A tryptophan on a helix of the target, the nucleotidyl transferase AbiEii toxin of a type IV toxin-antitoxin system, marked one end of the binding site. Beside it lay a hydrophobic patch, a proline-containing loop and a strand edge available for backbone pairing.

Target sequence: MIKSLQFSDDTCELLLLFQKHKAEYVIAGGEAVIYYGYPRLTGDIDLFFRNSKENVQKIFDALQEFWGGKIPGIPAPDILAEPGCVIQFGYPPNRIDLLNSLSGITYEEAADGSAFEQIQYGSETIMLNIISIKALIKNKKAAGRNKDLDDIEYLTRK

The starting design was a 72-residue minibinder: MEYEKEILITDEEVFEKALEEYRELRKEVKKLIDKGIVDENNFEVKPIFILFPRPVKEGSPPFIMKLKFRAN

The predicted pose of the binder on its target:
């Protein structure tokens, strides 16, 4: 049982919808650092999705269902494909960030060697996809913030 | 070098103008990268769309677009 990953109801429901729609994503950022064993807090969950026409449509369809038919402010999938786009909602510590790019890495790098886990949400099993540790370290090196340097030090001691 | 702007998106016309502003910024950053002024391995230019959480009231509420740029 993965005791270091705790998700809000909104996050669990969104992840189930990504699963239902077969959307490709990886969990990145602070939640991935916690998964790899670094005991720290994070204020959000970063969901890095593959920026392909087919996958963007799947992400959009999941989001439409998440909001009950219409995504506030986003009437069509093409904004999700806009390079650098970040979709943000919720409030810390339960903020959700959807990203189509991460500094220094490609989606293919993030998914290659990713970790698959599962958690329970009521009667549902959520299958999680966690960014590979190699890509996580590479992304944090490219981002270069003080907390990223701290995370790198921990992650590379393993 | 840093730049951050928040734009309240109240209708489609404002939204389209905000997207044009982002795309022009992205083009300008690309020129700076091509000139070697901005490090292509250490920069950020993003449109961040801050949406209302569930549930949403009737209509399309306004939302915020943050336009962020940061470079070494």

Its second strand paired with target Val86 and Gln88, its first helix lay against target Glu82, and its Arg54 rested on target Trp67. All structures were computed rather than measured, and each effect on binding was judged from a prediction model's rating of the interface.

## Mutant 1: position 63

With threonine in place of Phe63, the modelled interaction became much stronger. Both residues touched target Gly73 from a binder loop, but threonine added a hydrogen bond to the backbone of target Pro72, suggesting that a small polar group suited this stretch of main chain. Binder Glu12 and Phe15 also gained contact with target Pro75. This mutant became the parent sequence.

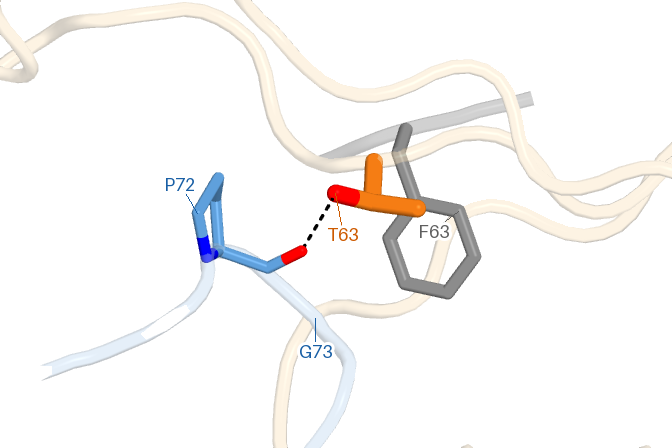
Threonine in place of Phe63 near target Pro72 and Gly73, with the old side chain gray, the new one orange and target residues blue. Only one of the repeated predictions is pictured each time, with dashes for its possible hydrogen bonds; the description keeps to bonds found in a majority of the models.

## Mutant 2: position 53

Tyrosine in place of Pro53 was expected to hurt and was not kept. Either loop residue lay against target Tyr91, but binder Phe52 lost its backbone hydrogen bond to target Trp67, and binder Leu51 left target Ile74. Proline's rigidity may have positioned these neighbours.

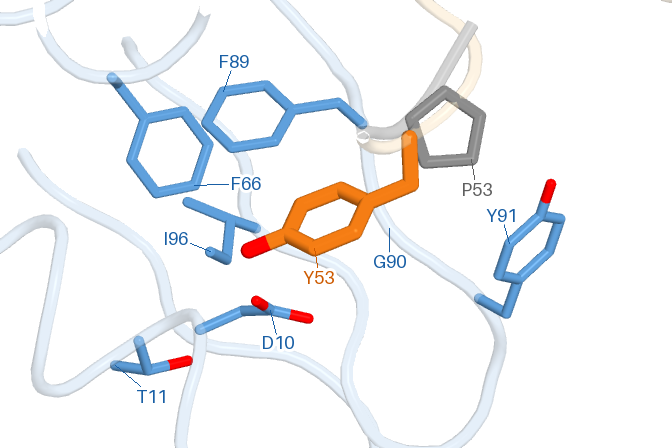
Tyrosine in place of Pro53, near target Phe66, Phe89 and Tyr91.

## Mutant 3: position 12

Tryptophan in place of Glu12, on the first helix, underperformed in silico and was dropped. The larger side chain still touched target Pro75 and also reached Ala76, so the contacts did not explain the decline.

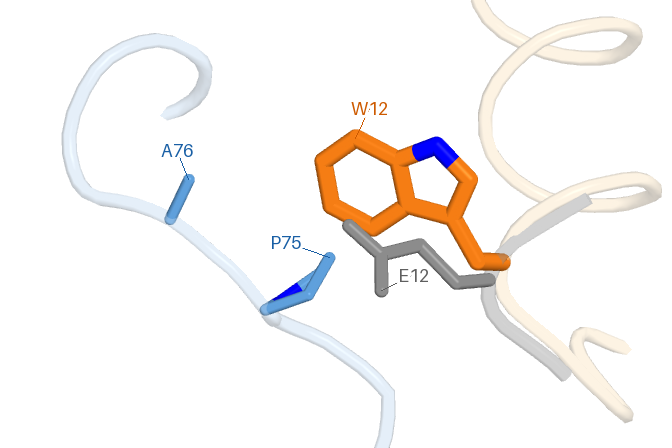
Tryptophan in place of Glu12, beside target Pro75 and Ala76.

## Mutant 4: positions 51 and 53

Methionine in place of Leu51, with tryptophan in place of Pro53, was far inferior by the score. The tryptophan left target Tyr91 for a broader surface including Phe66 and Phe89. Meanwhile the binder's helix lost a salt bridge to target Glu82 and a hydrogen bond to Pro83, as though added bulk at one end had displaced the other. Neither change was kept.

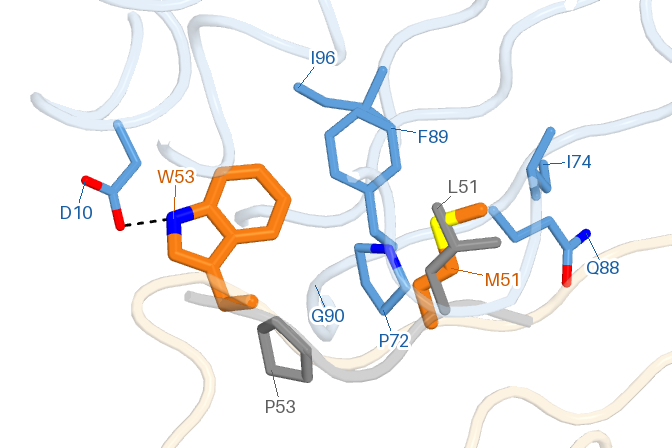
Methionine in place of Leu51 and tryptophan in place of Pro53, near target Ile74, Phe89 and Ile96.

## Mutant 5: position 45

Tyrosine in place of Val45 was expected to give a weaker binder and was set aside. Valine, on the second strand, had only grazed target Pro83 and Gly84. Tyrosine found no lasting partner, and binder Tyr22 lost its hydrogen bond to target Pro83, hinting at an indirect cost.

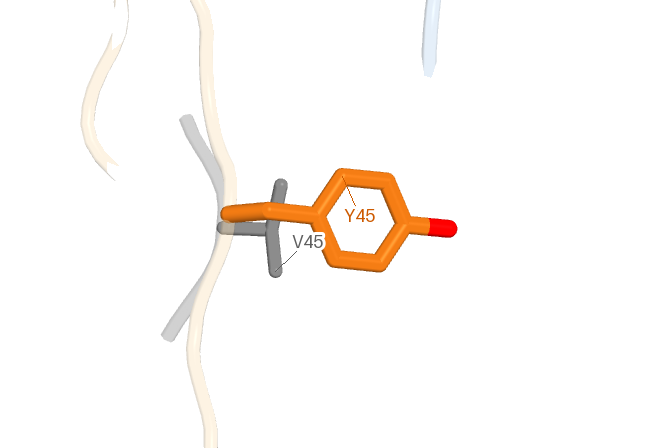
Tyrosine in place of Val45, with no target residue near enough to draw.

## Mutant 6: positions 47 and 53

Isoleucine in place of Pro47 and tyrosine in place of Pro53 left the modelled interaction about level, and the parent sequence stood. Isoleucine, which has the amide hydrogen that proline lacks, added a backbone hydrogen bond with target Gly84. The bond to target Trp67 passed from binder Phe52 to Tyr53. Either feature may have offset the cost of tyrosine alone.

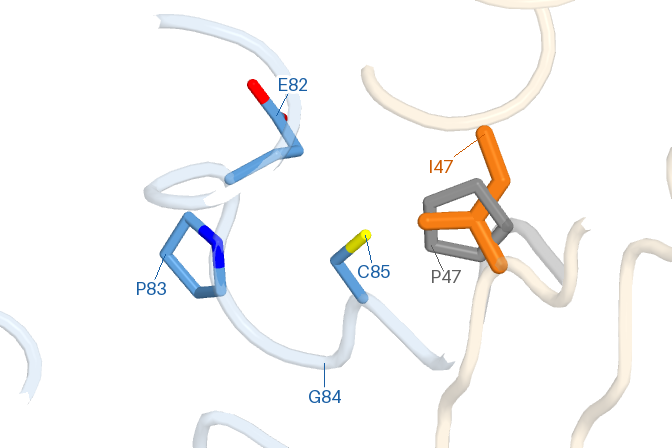
Isoleucine in place of Pro47, beside target Gly84 and Cys85.

## Mutant 7: positions 45, 47 and 51

Arginine in place of Val45, leucine in place of Pro47 and tryptophan in place of Leu51 underperformed badly in silico and were discarded. Tryptophan reached target Ile71 and Phe89, but binder Glu12 and Phe15 lost target Pro75. The ring may have crowded the patch, although its effect was not isolated.

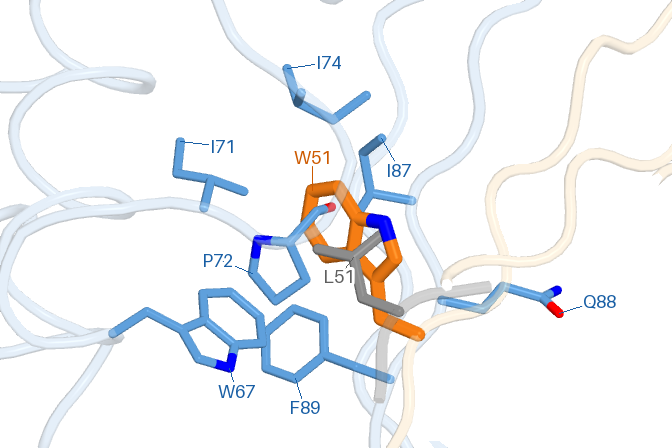
Tryptophan in place of Leu51, among target Trp67, Ile71, Ile74 and Phe89.

## Mutant 8: positions 9, 26 and 56

With leucine in place of Ile9, phenylalanine in place of Arg26 and methionine in place of Val56, the modelled interaction became much weaker. Methionine preserved the contact with target Pro72, but leucine drew back from target Gly73 and phenylalanine lost arginine's hold on target Pro83. No single change could be blamed, and none was retained.

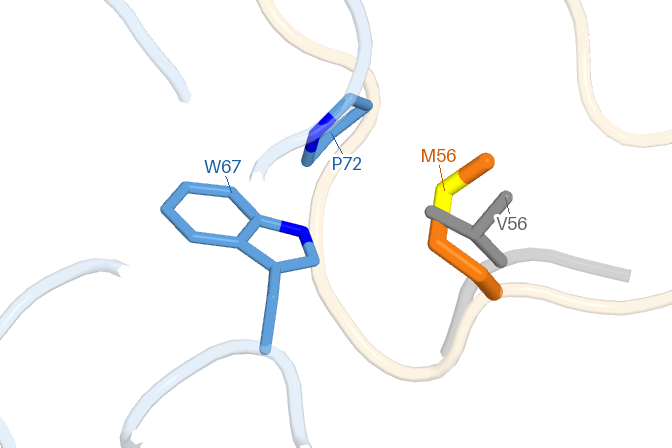
Methionine in place of Val56, near target Trp67 and Pro72.

## Mutant 9: positions 15 and 68

Leucine in place of Phe15, with valine in place of Lys68, was superior by the score. On the first helix, leucine covered the same nonpolar target residues as phenylalanine, Pro75 and Ile79. Position 68, on the third strand, had no stable target contact before or after. These contacts left the gain unexplained, and both changes entered the parent sequence.

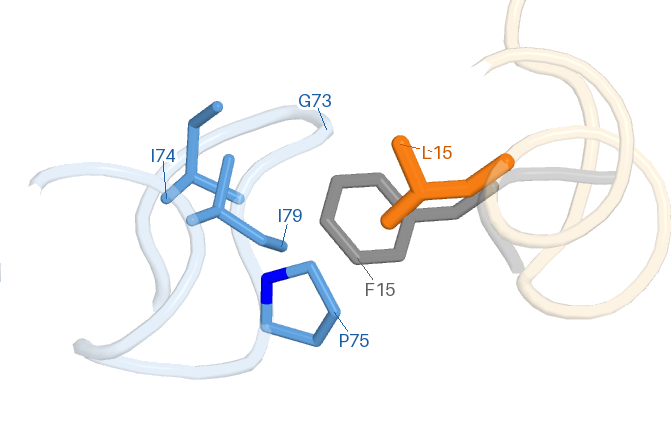
Leucine in place of Phe15, beside target Pro75 and Ile79.

## Mutant 10: positions 46 and 49

Arginine in place of Lys46 and leucine in place of Phe49 were together expected neither to help nor to hurt, and were not adopted. Arginine added hydrogen bonds to target Gly84 and Ser101, while the smaller leucine gave up target Ile74 and Cys85. Gain and loss along the strand may have cancelled.

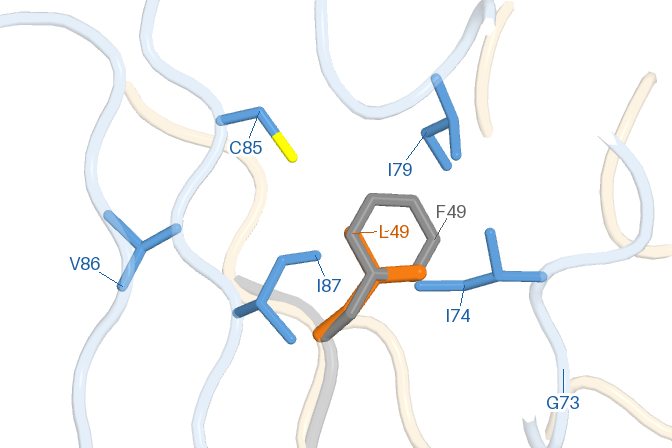
Leucine in place of Phe49, among target Ile74, Ile79, Cys85 and Ile87.

## Mutant 11: positions 22, 46 and 52

Histidine in place of both Tyr22 and Lys46, with proline in place of Phe52, outperformed the parent sequence in silico. Binder His22 kept the hydrogen bond to the backbone of target Pro83 and added one to Glu82. Binder His46 traded packing for a hydrogen bond to the backbone of target Gly84. The proline retained the backbone bond to target Trp67 and settled against Pro72. All three were carried forward, with their separate contributions unresolved.

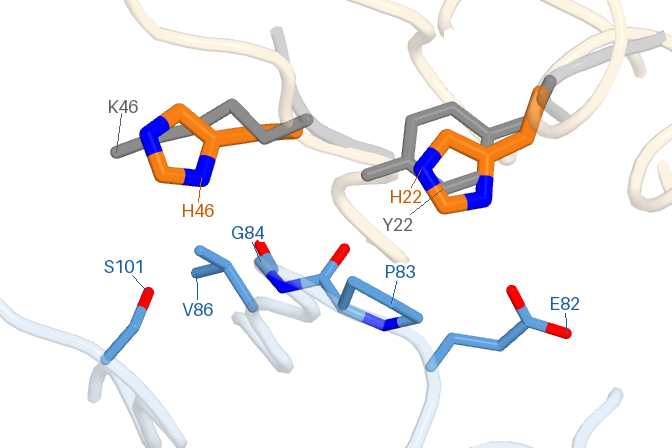
Histidine in place of Tyr22 and Lys46, near target Glu82, Pro83 and Gly84.

## Mutant 12: positions 22, 41 and 46

Tyrosine in place of His22, with lysine in place of both Asn41 and His46, was expected to make a much weaker binder. The hydrogen bonds to target Glu82 and Gly84 disappeared, while loop position 41 remained without a steady partner. This suggested that one or both bonds mattered. The parent sequence was retained.

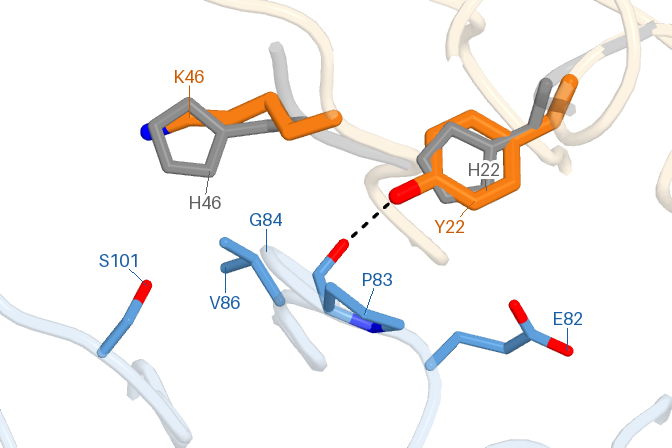
Tyrosine in place of His22 and lysine in place of His46, near target Glu82, Pro83 and Gly84.

## Mutant 13: position 45

Isoleucine in place of Val45 was about equal by the score and was not taken up. Like valine, it only brushed target Pro83 and Gly84, so its extra carbon apparently had little to engage.

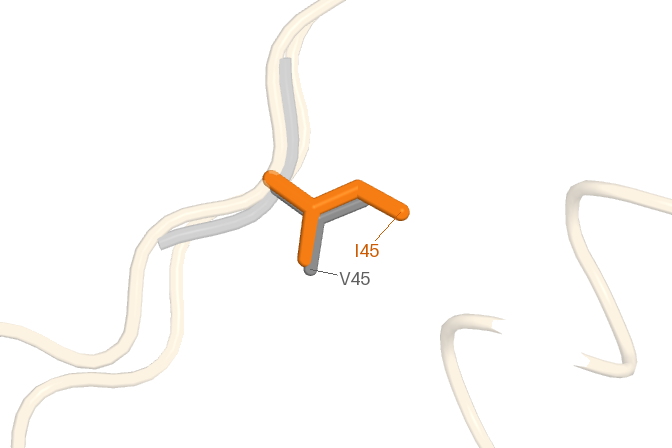
Isoleucine in place of Val45, with no target residue within drawing range.

## Mutant 14: position 22

Lysine in place of His22 weakened the modelled interaction and was rejected. Lysine formed a salt bridge with target Glu82 but lost histidine's packing and hydrogen bond at Pro83. Binder Arg26 also gained a bridge to that glutamate, while binder Arg23 lost its own. More positive charge seemed a poor substitute for engaging both target residues.

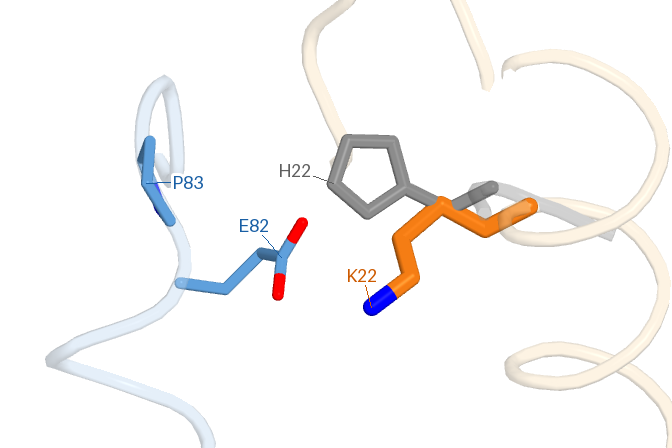
Lysine in place of His22, beside target Glu82 and Pro83.

## Mutant 15: positions 47, 51 and 63

Tyrosine in place of Pro47, methionine in place of Leu51 and histidine in place of Thr63 were jointly expected to hurt. Both strand residues broadened their contacts, but histidine lost threonine's hold on target Pro72 and Gly73, and the binder's helix shed packing against target Pro75, Ile79 and Glu82. The losses presumably outweighed the gains, and nothing was kept.

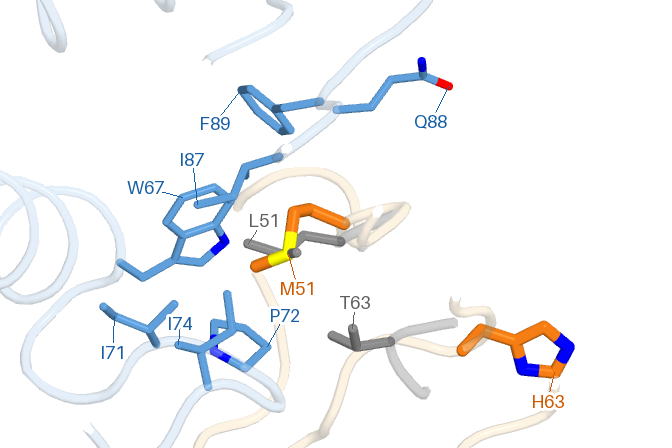
Methionine in place of Leu51 and histidine in place of Thr63, with target Trp67, Pro72 and Ile87.

## Mutant 16: position 46

Asparagine in place of His46 made little difference in silico. It formed the same hydrogen bond to the backbone of target Gly84, implying that the ring itself was dispensable. Histidine stayed in the parent sequence.

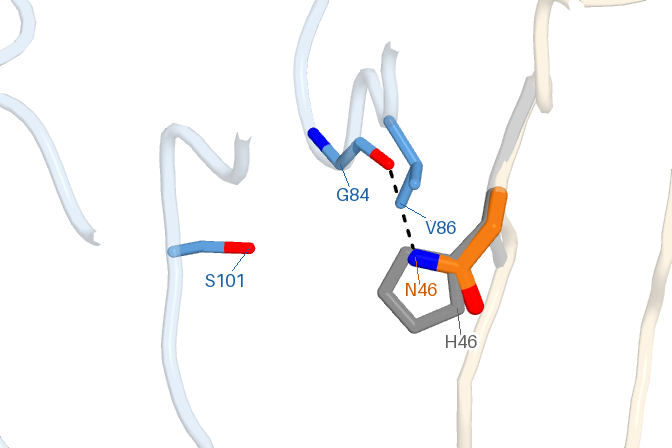
Asparagine in place of His46, near target Gly84, Val86 and Ser101.

## Mutant 17: position 49

Glutamine in place of Phe49 was inferior by the score and was not kept. Strand pairing and contact with target Ile87 survived, but packing against target Ile74, Ile79 and Cys85 did not. A polar amide was probably ill suited to this hydrophobic surface.

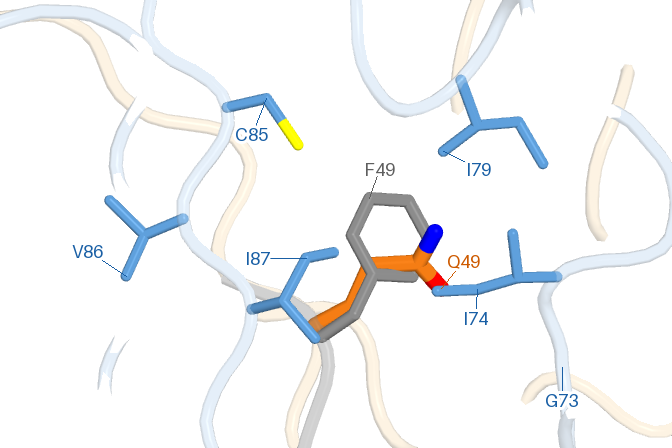
Glutamine in place of Phe49, among target Ile74, Ile79, Cys85 and Ile87.

## What the predictions favored

The best design overall was mutant 11, expected to be a much stronger binder than the starting design. It carried Leu15, His22, His46, Pro52, Thr63 and Val68.

Final sequence: MEYEKEILITDEEVLEKALEEHRELRKEVKKLIDKGIVDENNFEVHPIFILPPRPVKEGSPPTIMKLVFRAN

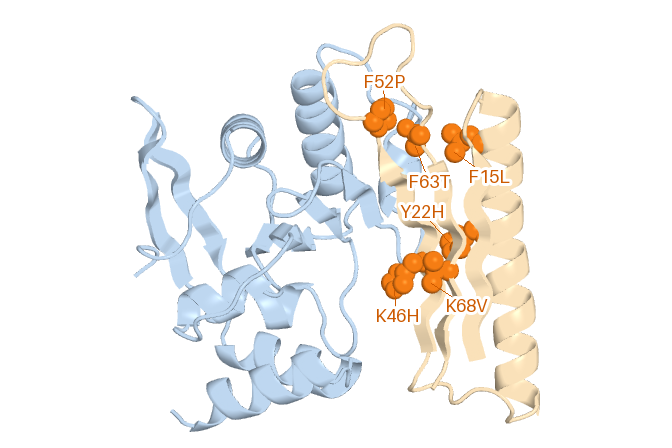
The final complex, with the target pale blue, the binder pale orange and side chains that differ from the start as orange spheres.

The predictions favored a binder strand paired with target Val86 and Gln88, presenting hydrophobic Phe49 and Leu51 to the patch beside target Trp67. Around this core they favored compact hydrogen-bonding side chains: threonine at binder position 63 for the backbone of target Pro72, histidine at 22 for target Glu82 and Pro83, and histidine or asparagine at 46 for target Gly84. Binder Leu15 covered target Pro75 and Ile79. Binder Arg23 formed a salt bridge with target Glu82, as did binder Arg54 with target Asp10 and Glu13, though neither arginine was varied.

The predictions disfavored glutamine at binder position 49, lysine at 22, and large aromatic residues introduced singly at 12, 45 or 53. Methionine and tryptophan at 51 also fared poorly, but were tested only in combinations. A side chain that touched more of the target often brought no predicted benefit when contacts elsewhere were lost.